# Side-chain replacements in a minibinder against Avd

The target is the diversity-generating retroelement protein Avd from Caldilineaceae.

Target sequence: MTEPAPPLTDDDERNMPIFARCHDLLRWLVPCVQEFPRAQRHLLAQRVLDTAFDVQEALVRARKAEPRTRGEALRRGDVLLETLRTQWRLAYELRYISAGQYEHGARLMAEIGRMLGGWRKATN

Starting minibinder: MLLKFLKELKKTVESLPKNRKEVKELLKEIDKFYDVVEKIEKDGSISKTDKEFEKAKDKFDKAGEKFFDVFGEELFDFFKKFLNQ

This is the structural model for those sequences.
């Protein structure tokens, strides 16, 4: 039986691994989508980036939320993350990203998802 | 999900004036790309059909850019709706 990590205090939230991983994802995604065809940089690429930044915003809202509303912010983050996974898969199927890029992005999204799920459980 | 994407995109483009060459051209390239993708999914041999996929995708992308230059808002709305399902 695995020992869950102790929940982070409010003072430690800035250093929570989920935020670092989300930052890693954002920094990495921006150059990935610049290789899309010209029109797609305004379409699929824009949707990917907007959704990824919305995930970050949802996490920040959850960090700043009072305990009784934190669950809603986290739930929004989970929905946005699933939406992002779908957009990322389409980008791969259209060959705008390589298999390696797809796998790396999917891995980062999965890591964020696992941490988000743990945070949701700790909030309830 | 590429086949569903192409099918839904086709519906959106079909709702626009078919006397426009950008509409006609994109509808044609959607059909061609759909057929190639369907063949690849059926056969599973992506390496043997890679050139066929790339050719169809290139023509689809080029027709899509011309369509975007005229119907950008409609295409943007389609992506927004389809990707948030």
């Amino acid at each position: 039986m695995t020992e869950p990590a102790p929940p982070l205090t409010d003072d430690d939230e800035r250093n929570m691994p989920i935020f670092a991983r989300c930052h890693d994802l954002l920094r990495w995604l921006v150059p990935c989508v610049q290789e899309f065809p010209r029109a797609q940089r305004h379409l699929l690429a824009q949707r990917v980036l907007d959704t990824a930044f919305d995930v970050q915003e949802a996490l920040v809202r959850a960090r700043k939320a009072e305990p009784r509303t934190r669950g809603e912010a986290l739930r929004r983050g989970d929905v946005l993350l699933e939406t992002l996974r779908t957009q990322w898969r389409l980008a791969y199927e259209l060959r705008y990203i390589s298999a390696g890029q797809y796998e790396h992005g999917a891995r980062l999204m999965a890591e964020i998802g696992r941490m988000l799920g743990g945070w949701r459980k700790a909030t309830n | 999900m590429l086949l569903k994407f192409l099918k839904e995109l086709k519906k959106t483009v079909e709702s626009l004036p078919k006397n426009r060459k950008e509409v006609k051209e994109l509808l044609k390239e959607i059909d061609k790309f759909y057929d190639v993708v369907e063949k690849i999914e059926k056969d599973g041999s992506i390496s043997k059909t890679d050139k066929e996929f790339e050719k169809a995708k290139d023509k689809f992308d080029k027709a899509g850019e011309k369509f975007f230059d005229v119907f950008g808002e409609e295409l943007f709305d389609f992506f927004k709706k389809f990707l948030n399902q």

All structures and binding effects here are model predictions, and experiments might show something different.

## The binder's N-terminus and helices 3 and 4

Step 1 made the binder replacements M1G, F53Y and D61S, which were predicted to be very harmful relative to the starting design, the first reference. M1 had packed against target T86, R89 and L90, F53 against target R95, and D61 had hydrogen-bonded to target Y96. Glycine has no side chain to pack, and serine has less reach than aspartate. The variant had no reliable pose, however, so the damage could not be traced to one site.

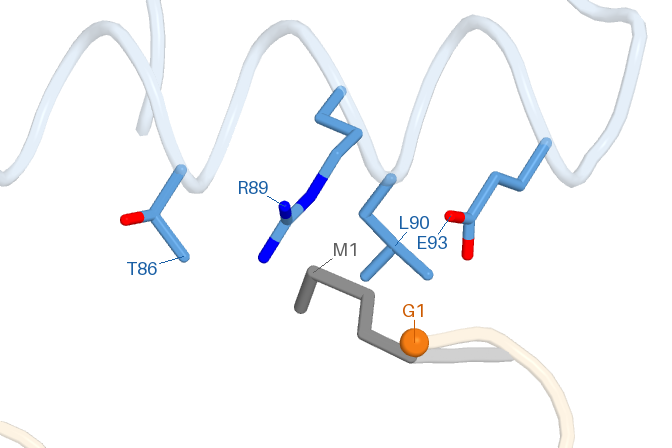
M1G near target T86, R89, L90 and E93, with the variant laid onto the earlier design's pose, the old side chain in gray, the new in orange and target residues in blue. Here and below, any dashes link polar atoms that lie close in one sampled model; the text follows the consensus of the predictions, so the two can differ.

In step 2, E65D and F79Y were predicted to be harmless but brought no gain, so the reference stood. The shorter D65 gave up the salt bridge to target R38, though it still touched that residue and hydrogen-bonded to the backbone of target A39. Y79 kept the ring's packing on target L43 and L44 and added a hydrogen bond to target Q40. A loss and a gain may have cancelled.

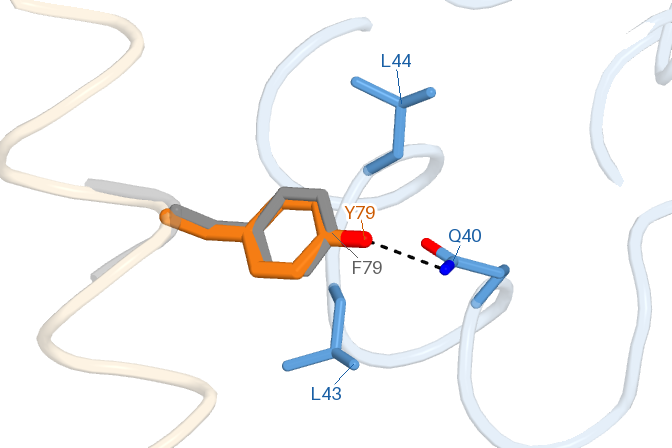
F79Y beside target Q40, L43 and L44.

Step 3 combined F5Q, E54D and E65D, and the predicted effect was severely harmful. No dependable pose emerged. D65 had just been tolerated, and E54 had only grazed target R95. Suspicion therefore fell on F5Q, which put a polar amide where a ring had covered target L90 and L94.

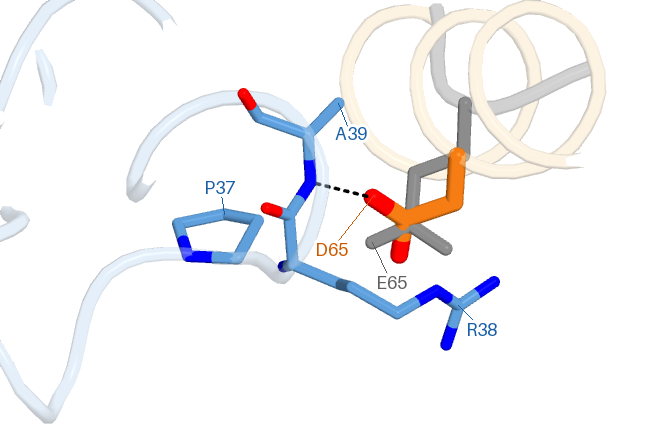
E65D with target P37, R38 and A39.

The pair I46A and F79A, in step 4, was also predicted to be very harmful. Binder position 46 had no steady contact with the target in either form. A79 touched target L43 and R47 but no longer reached L44, and binder F68 lost L43 as well. A methyl group was probably too small for this hydrophobic patch, although removing the isoleucine could also have disturbed the binder's fold.

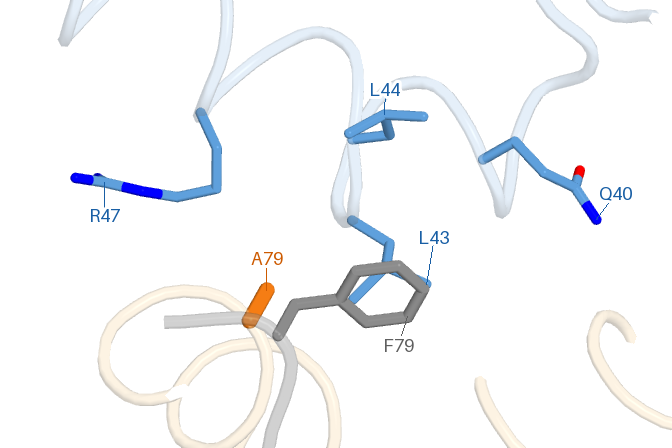
F79A among target Q40, L43, L44 and R47.

Step 5 introduced E65L and F68Y, with a strongly harmful predicted result. The complex could not be modelled with confidence. In the reference, E65 had bonded to both the side chain and the backbone of target R38, which a leucine side chain cannot do. F68 had lain against target A39, H42 and L43, and tyrosine retains that ring, so E65L looked the likelier cause.

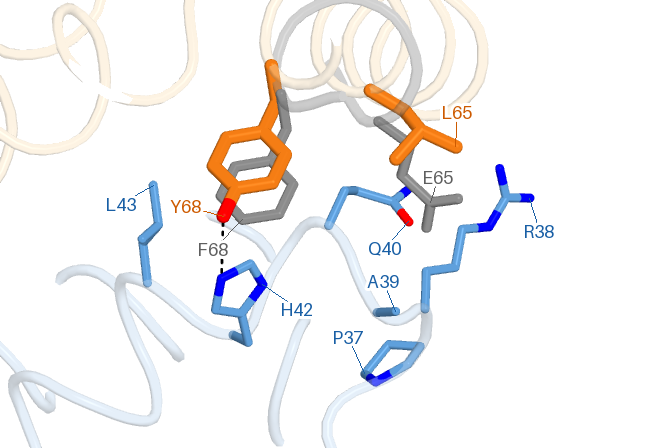
F68Y and E65L alongside target P37, R38, A39, Q40, H42 and L43.

## Contacts around target L94, R47 and L43

For step 6, F33L and K80L were predicted to do great harm. Binder F33 had packed on target L94, and the smaller leucine fell out of contact. L80 settled against target R47, which the lysine had only brushed. That added packing evidently did not make up for the rest, suggesting that position 33 needed the reach of a ring.

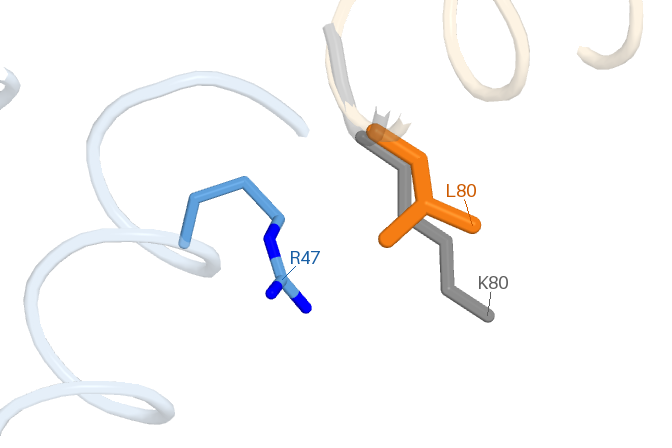
K80L next to target R47.

Step 7 paired F60N with L83S and was predicted to be highly harmful. Binder L83 had packed on target L44, R47 and Q87. Serine hydrogen-bonded to Q87 but left the other two, and binder E65 and N84 lost their bonds to target R38 and R47. A small polar group seemed a poor substitute for nonpolar bulk. F60 had made only glancing contact with target L94 and Y96, but it may have supported the binder's core.

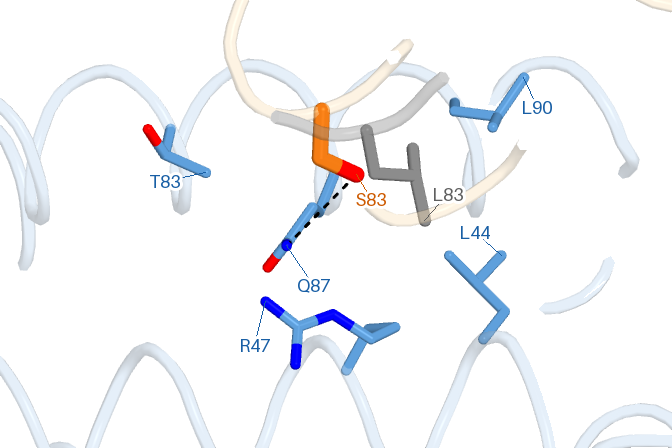
L83S with target L44, R47, T83, Q87 and L90.

F68Y and F76V, made in step 8, were predicted to be helpful, and this variant became the reference. Y68 packed on target A39, H42 and L43 just as phenylalanine had, and V76 still touched L43. Elsewhere, binder E54 gained a salt bridge to target R95 and K80 packed on target R47, while L83 lost target L44. The contacts did not single out either replacement, but the result strengthened the case against E65L in step 5.

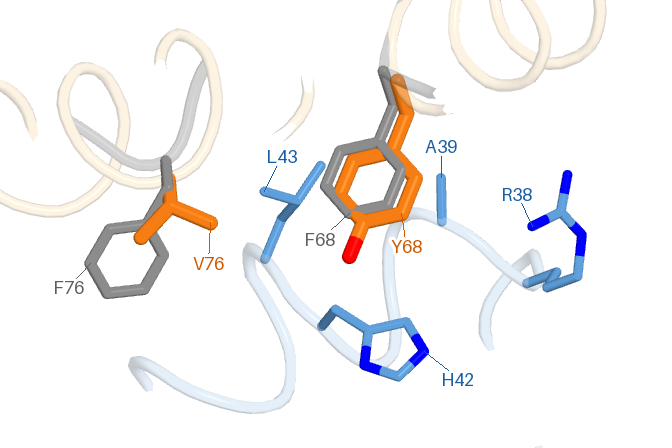
F68Y and F76V near target R38, A39, H42 and L43.

In step 9, K80M and N84S made no appreciable predicted difference and were not kept. Methionine packed on target R47 as the lysine's long chain had, so the charge at binder position 80 appeared dispensable. N84 had by then only skimmed target R47 and T83, leaving serine little to lose.

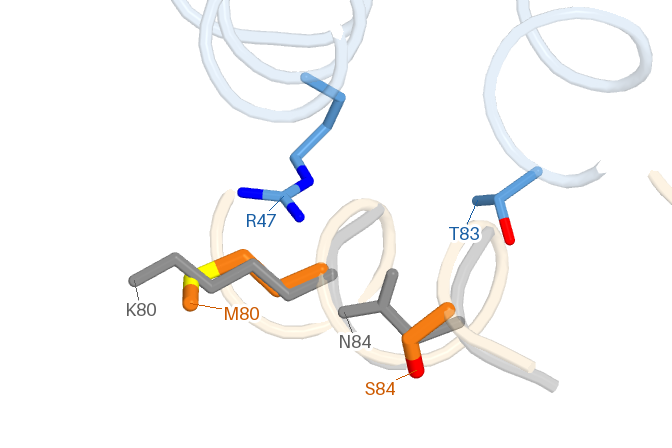
K80M and N84S by target R47 and T83.

## The faces of helices 3 and 4

Step 10 brought together E65K, F79N and N84D, a set predicted to be very harmful. No credible pose was found. Lysine put a positive charge at the position facing target R38, and asparagine replaced the ring covering target L43 and L44. Either could account for the result, while binder N84 had contributed little contact.

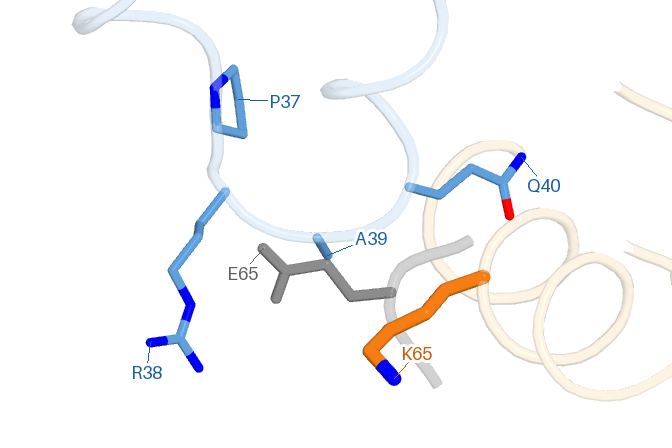
E65K with target P37, R38, A39 and Q40.

The prediction for step 11, with E54W, Y68D and F79M, was likewise severely harmful. The binder's placement was again uncertain. Tryptophan could not preserve the salt bridge to target R95, and both binder rings on target L43 were removed at once. Aspartate at 68 seemed especially ill suited, since burying a charge against leucine is costly.

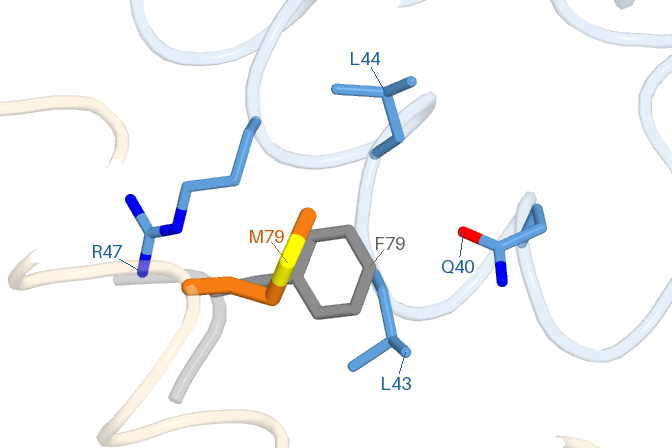
F79M beside target Q40, L43, L44 and R47.

Step 12 tried F60Y and D61E, which were predicted to be harmful, though less drastically. E61 kept the hydrogen bond and packing with target Y96, while Y60 made no steady contact. The losses appeared elsewhere: binder F5 left target L94, K57 left target R95, and E65 lost its bond to the backbone of target R38. The two slightly larger side chains may have shifted how helix 3 sat.

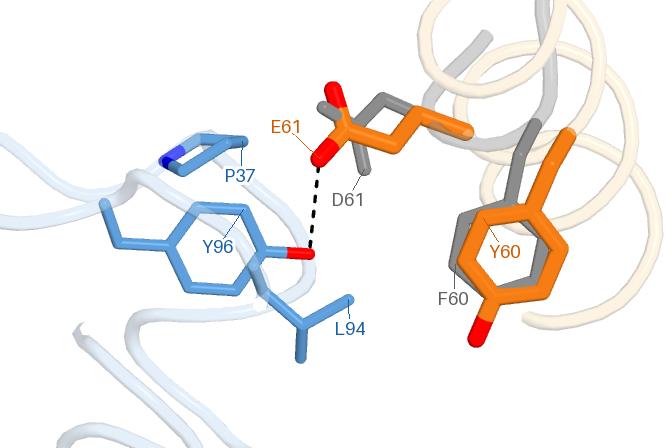
D61E and F60Y near target P37, L94 and Y96.

## The binder's ends and the surface around target Q87

L2F and L83F, in step 13, were predicted to be neutral, and the reference stayed. Binder F83 added target L44, T86 and L90 to the leucine's contacts with R47 and Q87. F2 also reached target L90, but it lacked the backbone hydrogen bond to target E93, and binder M1 lost L90. Broader packing at one site may have been offset at the other.

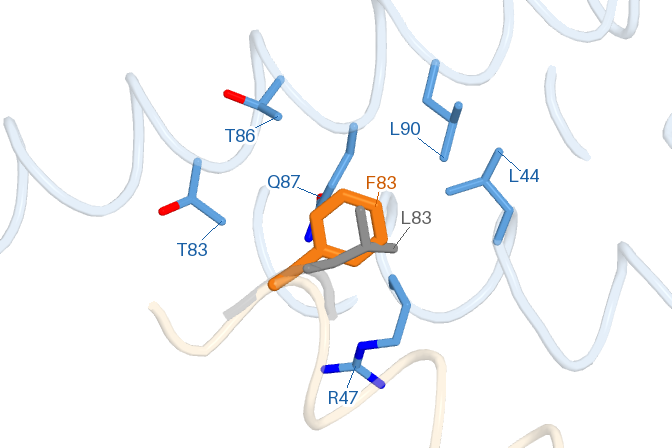
L83F among target L44, R47, T83, T86, Q87 and L90.

Step 14 made F78M, F79Y and L83F, and this combination was predicted to be helpful. It became the new reference. Binder Y79 hydrogen-bonded to target Q40 and packed on L43, L44 and R47, while F83 covered target L44, R47, T86 and Q87. Binder Q85 gained hydrogen bonds to target T51 and Q87, and M78 made no steady contact. F79Y and L83F had each appeared in a neutral step, so they may have worked together or been masked by their earlier partners. An indirect effect of F78M was also possible.

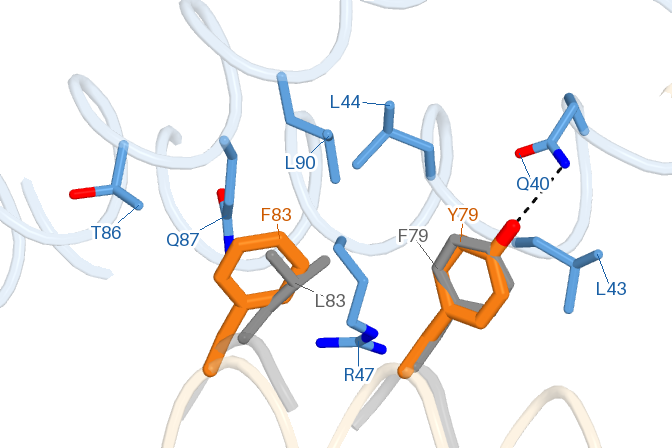
L83F and F79Y against target Q40, L43, L44, R47, T86, Q87 and L90.

In step 15, F33Q and Y79F were predicted to be very harmful. Binder Q33 lost target L94, as leucine had in step 6. F79 kept its packing but could not hydrogen-bond to target Q40, and binder Q85 lost its bonds to target R47 and T51. Since earlier references had carried F79, the size of the drop pointed more toward position 33, without isolating it.

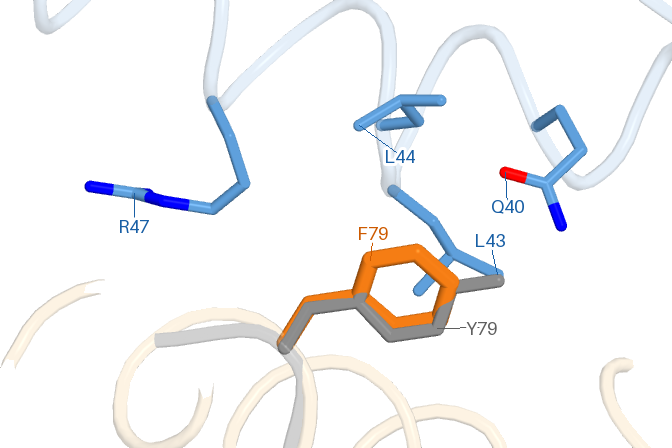
Y79F with target Q40, L43, L44 and R47.

Step 16 combined Y68F, L75I and F83L, with a harmful predicted effect. F68 and I75 preserved their positions' contacts, including those with target L43. L83 made a backbone hydrogen bond to target Q87 but no longer reached T86. Binder Y79 also lost target R47, and D50 lost a salt bridge to target R95. The result was consistent with a preference for the larger residues at 68 and 83, though L75I could have contributed.

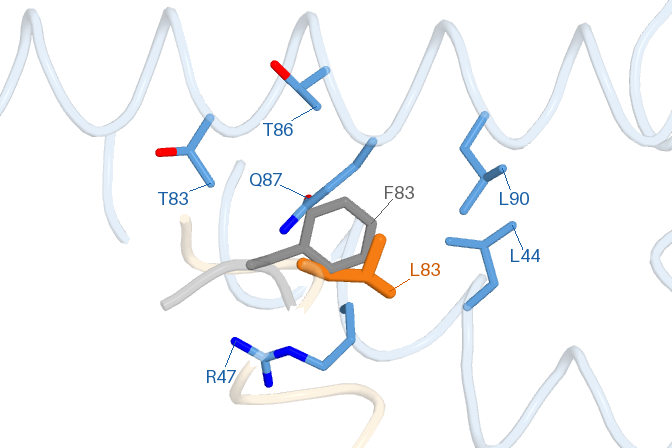
F83L near target L44, R47, T83, T86, Q87 and L90.

## Contacts with target R95 and R89

K57W, Y79I and K80E, in step 17, were predicted to be strongly harmful. Binder W57 kept the lysine's contacts with target L94 and R95. I79 retained only target L43, losing Q40, L44 and R47. E80 removed a like charge near target R47 but hardly touched it and formed no salt bridge. Binder F33 and D61 also lost their hold on target L94 and Y96, respectively. As in step 4, the missing ring at 79 was a plausible cause.

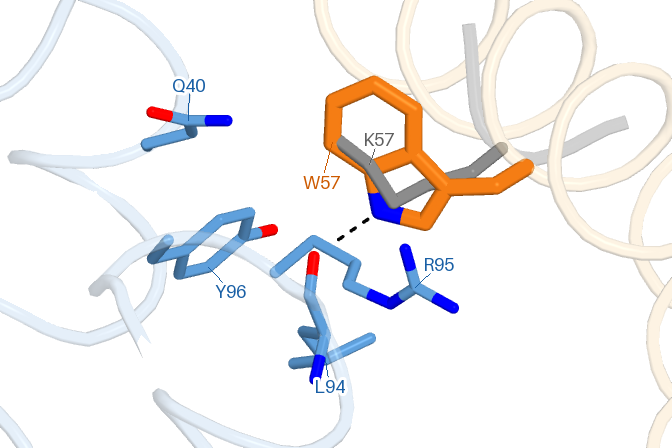
K57W with target Q40, L94, R95 and Y96.

Step 18 made M1K and Q85S, which were predicted to be harmful. Binder K1 gave up methionine's packing on target T86 and L90 and brought a positive charge close to target R89. S85 made none of glutamine's hydrogen bonds to target R47, T51 and Q87, probably because it was too short. Either change could have weakened the modelled binding.

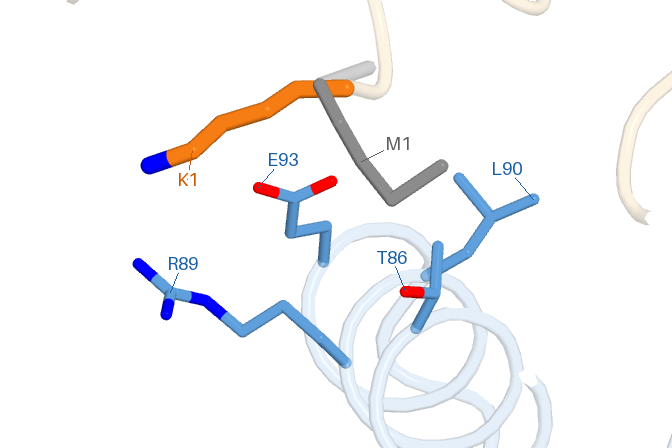
M1K beside target T86, R89, L90 and E93.

## The interface as a whole

The best design was the reference from step 14, carrying F68Y, F76V, F78M, F79Y and L83F. It was predicted to be far better than the start, with a confidently modelled interface.

Final sequence: MLLKFLKELKKTVESLPKNRKEVKELLKEIDKFYDVVEKIEKDGSISKTDKEFEKAKDKFDKAGEKFYDVFGEELVDMYKKFFNQ

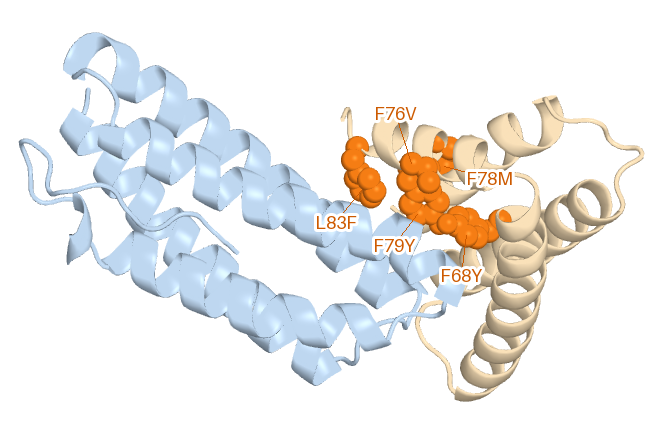
The final complex, with the target in pale blue, the binder in pale orange and the side chains that differ from the start as orange spheres.

The predictions favored aromatic cover for the target's two leucine patches. Around target L43 and L44, this meant binder Y68, Y79 and F83, supported by L75, with the hydroxyl of Y79 reaching target Q40. Around target L90 and L94, it meant binder F5 and F33 alongside the nonpolar M1 and L2.

At the edges, the favored designs had acids at binder 65 and 69 facing target R38, D50 near target R95, D61 bonded to target Y96, and Q85 reaching target R47, T51 and Q87. Binder positions 80 and 84 tolerated some variation.

Although the replacements always came in groups, the predictions consistently disfavored designs that lost the ring at binder 5, 33, 68 or 79, or the acid at 65. They also suggested avoiding a small polar residue at 83, and positive charges at 1 or 65, which face target arginines.